Interviewer: What surface of the target does the binder cover?

Designer: A patch of strands and loops on the tip attachment protein J C-terminal receptor binding domain-containing protein, from Enterobacteriaceae. All structures and binding outcomes here are computer predictions, not measurements.

Interviewer: The target sequence is: MSGNVNANSGTLNNVTINQNCRILGKLSANQIEGDIVKTVGKAFPRNGSYASGTITVTVYDDQAFDRQIVVPPVLFRGGKHENFNSNNQQSYWYSTCKLQVLKNGQEIFQQPATDVSRVFSSVIDMPAGHGHVTLTFNVSSYGANNWTPTTSISDLLVVVMKKSTAGISIS

The starting minibinder, 84 residues long, is: SAAEDLIRTYVSGSNFLASRMSREDRRVVLEVAVRATREEARQAAGSREELRRLFEIAREQLSAFERRRDFVIPGKELLSDLDN

A model of the two together, with the target as the first chain:
Amino acid sequence: MSGNVNANSGTLNNVTINQNCRILGKLSANQIEGDIVKTVGKAFPRNGSYASGTITVTVYDDQAFDRQIVVPPVLFRGGKHENFNSNNQQSYWYSTCKLQVLKNGQEIFQQPATDVSRVFSSVIDMPAGHGHVTLTFNVSSYGANNWTPTTSISDLLVVVMKKSTAGISIS
Amino acid sequence: SAAEDLIRTYVSGSNFLASRMSREDRRVVLEVAVRATREEARQAAGSREELRRLFEIAREQLSAFERRRDFVIPGKELLSDLDN
């Protein structure tokens, strides 16, 4: 059969589109295979009771379409130790957890966290043909006074998604 | 409270991302969210009652996602800390 099909609504099953397909409206991300490319998860390295080390994530420029690199929220904070002075007055010592994030060697985030959690999250555009993206997540921890530091940082997740005009964005 | 808002926002965001993923990837995202939420609640809560409240907030957010899927991770694992 040759010709145009013009319909206001309908359901198609077992259809093959051999050539180009132009969609002027929206497609749901749940219906598009390959639009969500990869999810990578990893715990931050630890030295005993505190986070210390590096995670490096490289997204290779190996696709013909633009992508977004989504880093879901990473929560990090220092630990708390309760003390009492000679007058039996309560005090707290806090350790520190510091997160530094580099994009292709350039710092895009650096903050220490002590008694209040801090959050890092990001959406990084990755246009096709503009080179790979390397994210470096450096975590360090240090204590207060003579107390052995305890710190926390949530596992890193990185989600690479196709950057689409079809109605999904993450911000 | 600030801890309640942070947990609610974090879990909601994790559920949103998870809904766009394969079943295997969803499990990874939600397991990370459970662990992060347990640690935040432990550090932020000043009492057992506050801890319980923070866990119930997290559980409610995660349960809304679970009802739409054949996937159950977080409720009992989250609440086990209240028994200790």

Do the binder mutations L17→Y, R35→Y, E39→K and A44→L damage the interface?

Designer: Yes, binding likely suffers. Position 17 lies in helix 1 and the others in helix 2. Neither design docks reliably, so contacts cannot explain the result. The start remains the incumbent, the best design so far, on which each candidate is built.

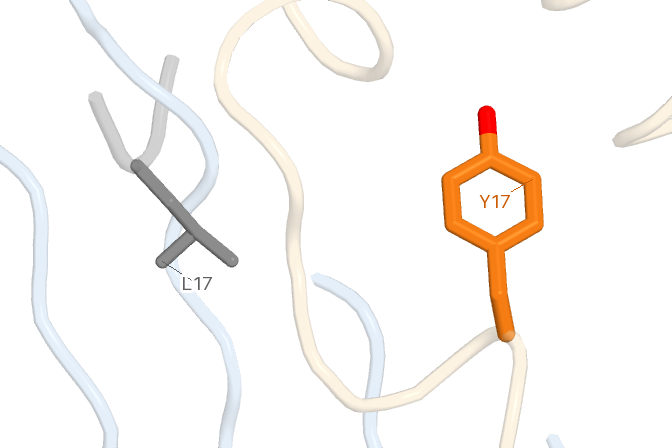
L17→Y, with the old binder laid onto the new pose, the old side chain gray and the new orange; target residues, blue in close-ups, are too distant to appear. Each close-up shows one of several predicted models, with close polar atoms joined by dashes; the text goes by what most predictions agree on, which may be fewer bonds.

Interviewer: Do L6→V, V28→I, R69→F and V72→T leave predicted affinity unchanged?

Designer: No, predicted affinity rises greatly, and this candidate becomes the incumbent. The binder now has a defined placement, with V6 in helix 1 against target L75, and I28 in helix 2 grazing target T39 and L157. Binder F69 and T72 make no consistent contact. Hydrophobic fit may help, but no single mutation can take the credit.

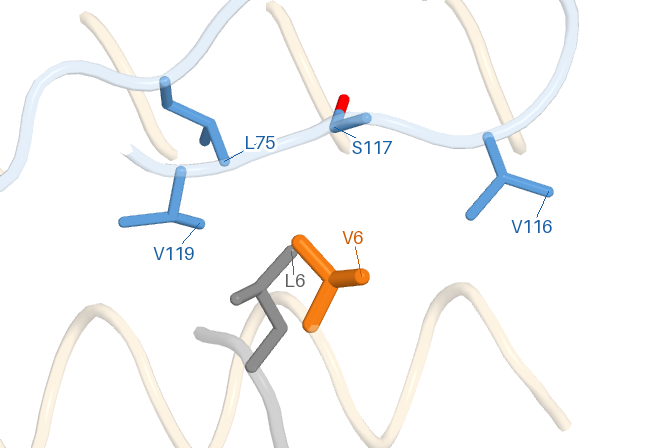
L6→V beside target L75, V116, S117 and V119.

Interviewer: Is binding preserved, improved or reduced following M21→N and D25→T?

Designer: Reduced, in the prediction. The loop methionine rests on target V159, whereas asparagine only brushes target V159 and M161. In helix 2, T25 keeps the hydrogen bond to target T39 but loses target V37. The binder shifts, perhaps for want of nonpolar contact.

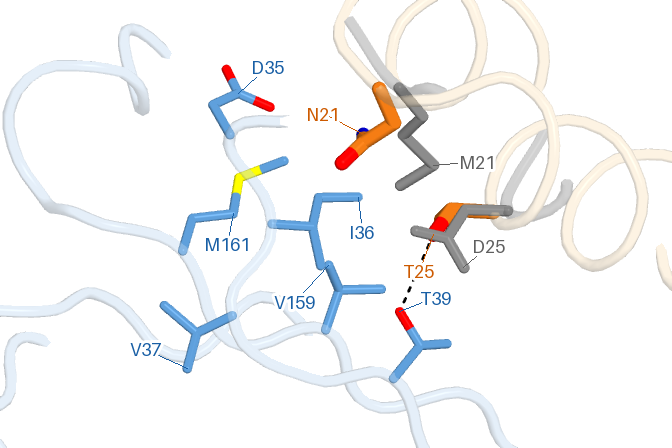
D25→T and M21→N near target V37, T39, V159 and M161.

Interviewer: Would V6→L with D25→F harm the interface?

Designer: Yes, binding is likely weaker. L6 retains target L75 and adds target S117. F25 lies against target T39, giving up the aspartate's hydrogen bond there and its contact with target V37. Either mutation could be responsible.

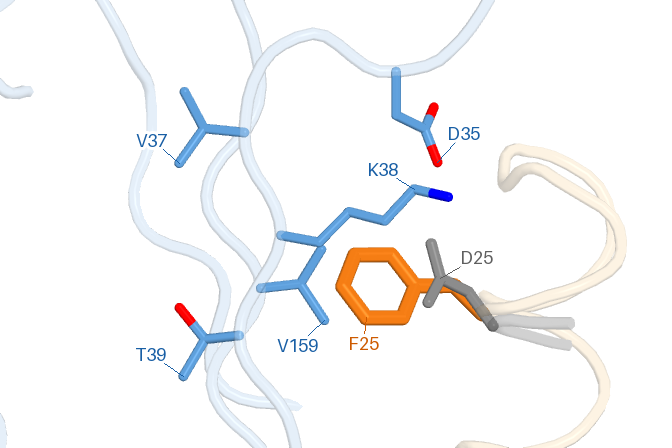
D25→F among target D35, V37, K38, T39 and V159.

Interviewer: Is affinity expected to stay intact with R35→D and A36→Q?

Designer: No, modelled affinity drops sharply, and the binder has no reliable placement. In the incumbent's helix 2, R35 forms a salt bridge with target D155, while A36 skims target L75 and S154. Aspartate could repel that acidic partner, and glutamine may crowd the surface.

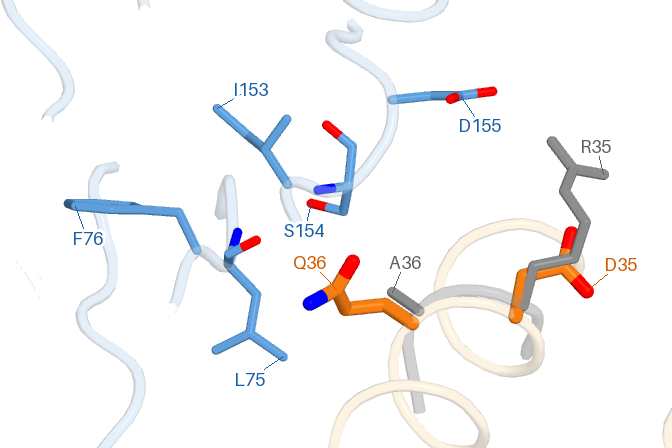
A36→Q and R35→D laid onto the earlier pose, near target L75, S154 and D155.

Interviewer: Does binding hold, rise or fall after A2→M and E40→Q?

Designer: It is predicted to fall steeply, and docking becomes uncertain. A2 in helix 1 only grazes target V116, but E40 in helix 2 contacts target L75, hydrogen-bonds to target S117 and forms a salt bridge with target R77. Glutamine lacks the charge for that bridge, a plausible cause, though methionine may contribute.

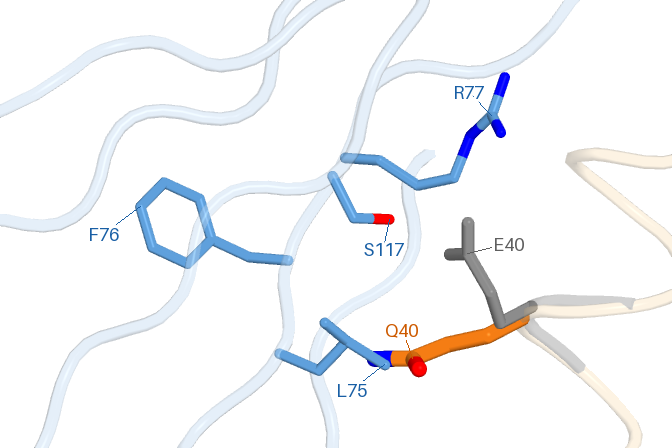
E40→Q laid onto the earlier pose, near target L75, R77 and S117.

Interviewer: Can you tell me whether A36→H and A44→E damage the interface?

Designer: Yes, binding likely suffers badly. These helix 2 alanines lightly touch the target, A36 at its L75 and S154, and A44 at its R77. The candidate has no dependable pose, so crowding by the larger side chains is only an inference.

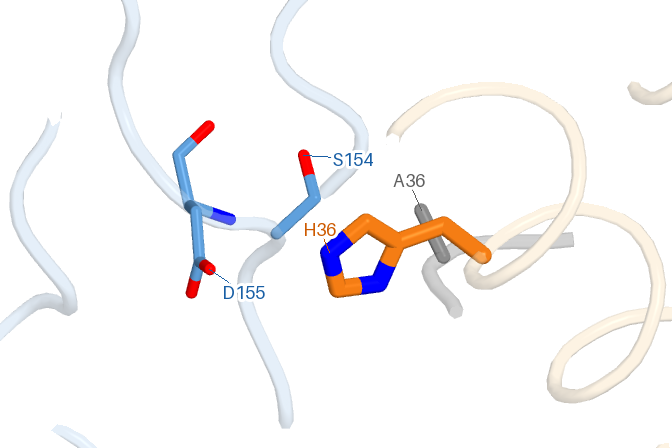
A36→H beside target S154 and D155.

Interviewer: Do D5→E and D25→F leave modelled affinity where it is?

Designer: No, predicted affinity climbs substantially, and both are carried forward. E5 in helix 1, like the aspartate, has no lasting target contact. F25 loses the hydrogen bond but lies against both target V37 and T39. Binder R20 and I28 gain packing with target I168 and L157 respectively, and Q43 hydrogen-bonds to target R77, although contacts with target D155 and S152 are lost. Since D25→F fares worse alongside V6→L, the accompanying mutation appears to matter.

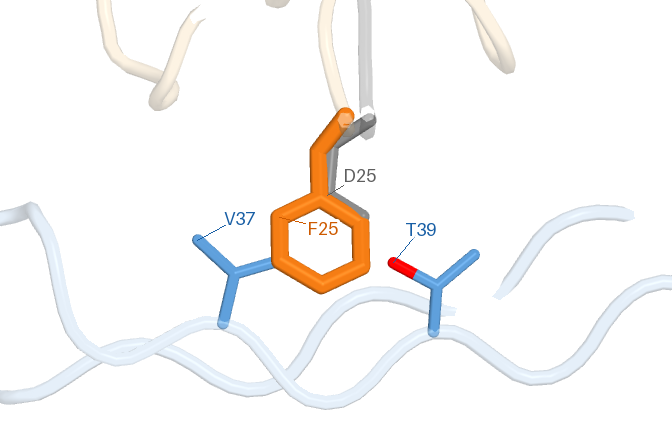
D25→F beside target V37 and T39.

Interviewer: Is binding preserved, improved or reduced by R23→Q, V29→F, A36→M and A44→F?

Designer: Greatly reduced, as computed, with no settled pose. All lie in helix 2. R23 has no regular partner, V29 sits against target L157, and the alanines skim the target. Bulkier groups at those last three positions may keep the helix from seating.

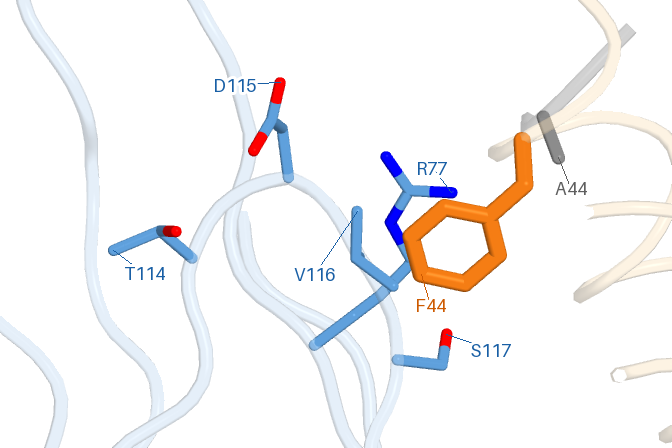
A44→F laid onto the earlier pose, near target R77, D115, V116 and S117.

Interviewer: Do F25→D and S80→A hurt the interface?

Designer: Yes, binding likely weakens a great deal. Aspartate regains the hydrogen bond to target T39 but loses target V37, and binder R20 and I28 lose their new packing. Position 80 in helix 4 has no stable contact either way. The salt bridge to target D155 returns, yet the polar gains seemingly cannot replace the ring.

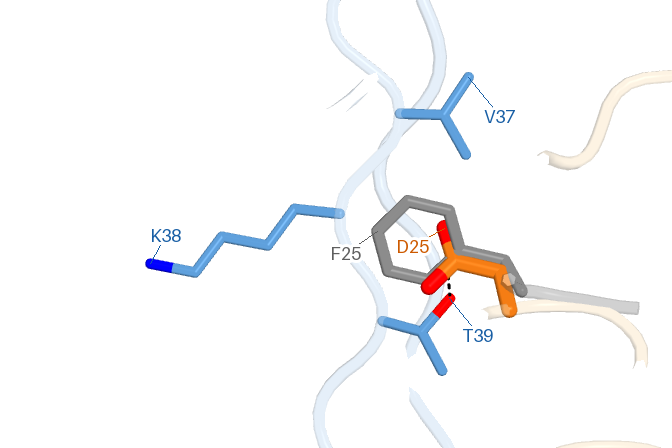
F25→D beside target V37, K38 and T39.

Interviewer: Does predicted affinity stay intact with L17→N and E40→D?

Designer: No, it is expected to plunge, and no convincing pose remains. L17 in helix 1 covers target V70 and P72, nonpolar partners ill suited to asparagine. D40 keeps glutamate's charge but may be too short to reach target R77 and S117.

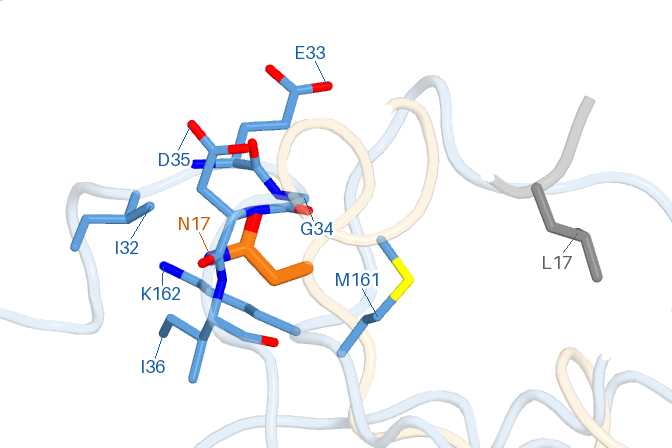
L17→N laid onto the earlier pose, near target I32, D35, I36 and M161.

Interviewer: Is binding maintained, strengthened or weakened by G13→Q and K76→L?

Designer: Strengthened, the prediction says, making this the incumbent. In helix 1, glycine merely brushes target P73, whereas glutamine hydrogen-bonds to target S121. Binder S14 gains contact with target P73, while L17 loses target P72. Position 76 in helix 4 has no steady partner before or after. The new bond may help, as may glutamine's greater preference for helices, but the mutations are not separated.

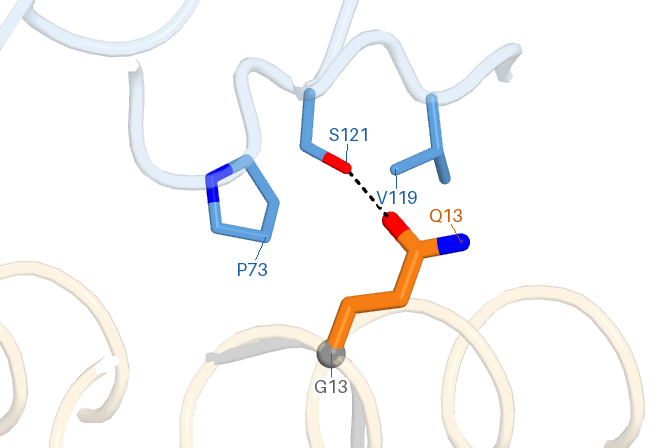
G13→Q, with the old binder laid onto the new pose, near target P73, V119 and S121.

Interviewer: Would M21→V and F25→L damage the interface?

Designer: Yes, binding likely suffers severely. In this incumbent, M21 contacts target V70 and V159, and F25 spans target D35, K38 and V159. Valine instead meets target M161, and leucine target V37. Both remain hydrophobic but leave target V159, suggesting that reach and shape matter.

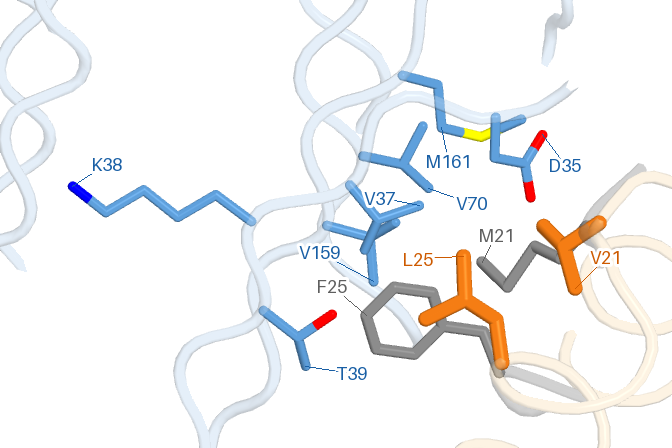
F25→L and M21→V among target D35, V37, K38, V70, V159 and M161.

Interviewer: Do V6→A, M21→G, I28→V and Q43→S leave computed affinity intact?

Designer: No, predicted affinity drops heavily. Every side chain shrinks. A6 only grazes target S117 and its neighbours, G21 loses target V70 and V159, and V28 retains target L157. In helix 2, S43 loses glutamine's hydrogen bond to target S152 and scarcely reaches target R77. New contacts from binder T9 and Y10 apparently cannot compensate.

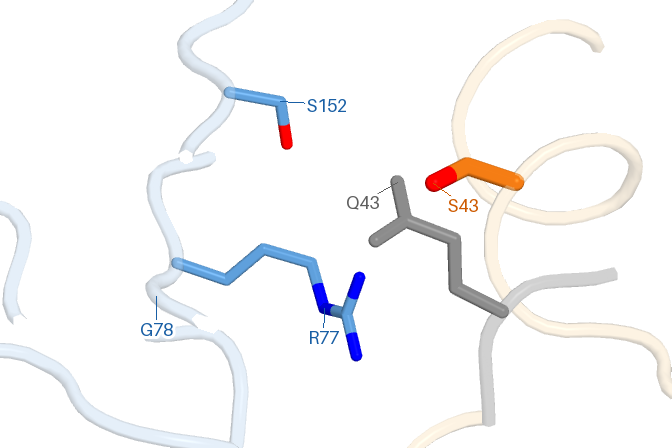
Q43→S beside target R77, G78 and S152.

Interviewer: Is binding preserved, improved or reduced following Y10→L and V32→A?

Designer: Much reduced, by prediction. Y10 in helix 1 spreads across target P73, L75 and V119, and leucine misses the last of these. In helix 2, alanine loses valine's contact with target L157. Binder S22 also loses its hydrogen bond to target D35. Thinner hydrophobic coverage is a reasonable explanation.

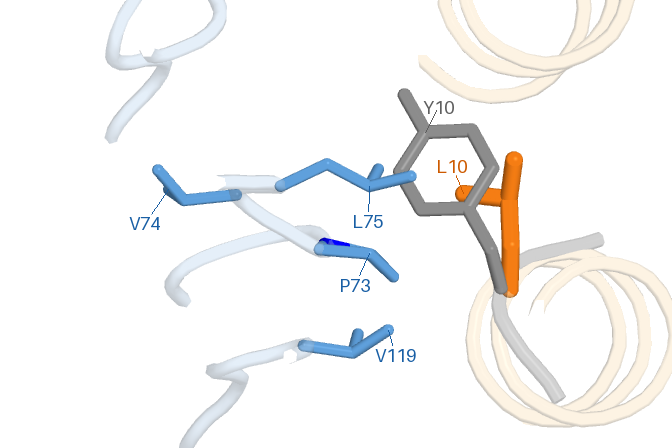
Y10→L beside target P73, V74, L75 and V119.

Interviewer: Do L17→I and E40→F impair the interface?

Designer: Yes, binding is likely far weaker. I17 keeps target V70 and adds target P72, P73 and I170. F40 keeps target L75 and adds target F76, R77, S152 and I153, but loses the hydrogen bond to target S117. The broader contact does not explain the decline; losing that bond and the negative charge near target R77 might.

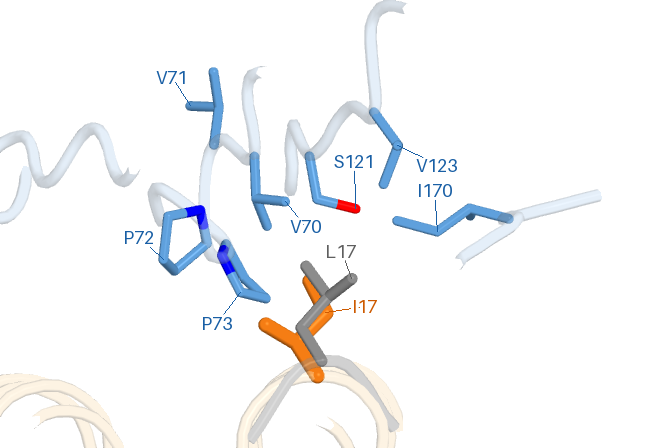
L17→I among target V70, P72, P73 and I170.

Interviewer: Which design comes out best overall?

Designer: The one carrying D5→E, L6→V, G13→Q, D25→F, V28→I, R69→F, V72→T and K76→L. It has a confidently modelled interface and is predicted to bind far better than the start.

Its sequence is: SAAEEVIRTYVSQSNFLASRMSREFRRIVLEVAVRATREEARQAAGSREELRRLFEIAREQLSAFERRFDFTIPGLELLSDLDN

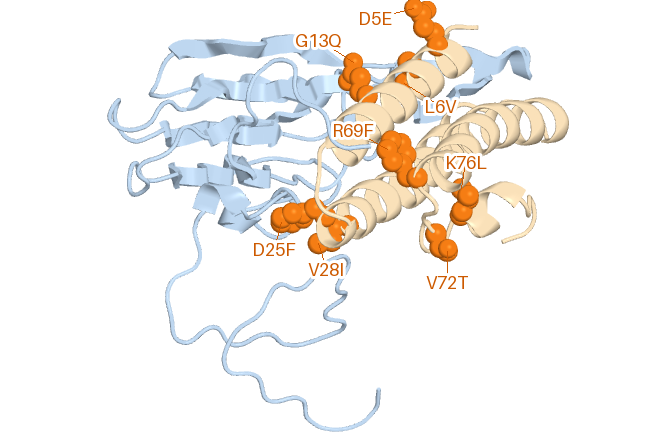
The final complex, with the target pale blue, the binder pale orange and side chains that differ from the start as orange spheres.

Interviewer: What does this target want from a binder?

Designer: The predictions favor two helices and their connecting loop covering a hydrophobic surface, though mutations come in groups, so individual preferences are inferred. In helix 1, they favor a compact V6 by target S117, an aromatic Y10 across target P73, L75 and V119, and L17 against target V70. A long nonpolar M21 and an aromatic F25 share target V159, while aliphatic I28, V29 and V32 surround target L157.

Around that patch, they favor polar side chains with enough reach: Q13 to target S121, S22 to target D35, E40 to target S117, and Q43 to target S152 and R77.

They disfavor shrinking the nonpolar anchors, adding bulk at binder positions 29, 36 and 44, reversing the charge of binder R35, and replacing binder E40, even with its close relatives aspartate and glutamine.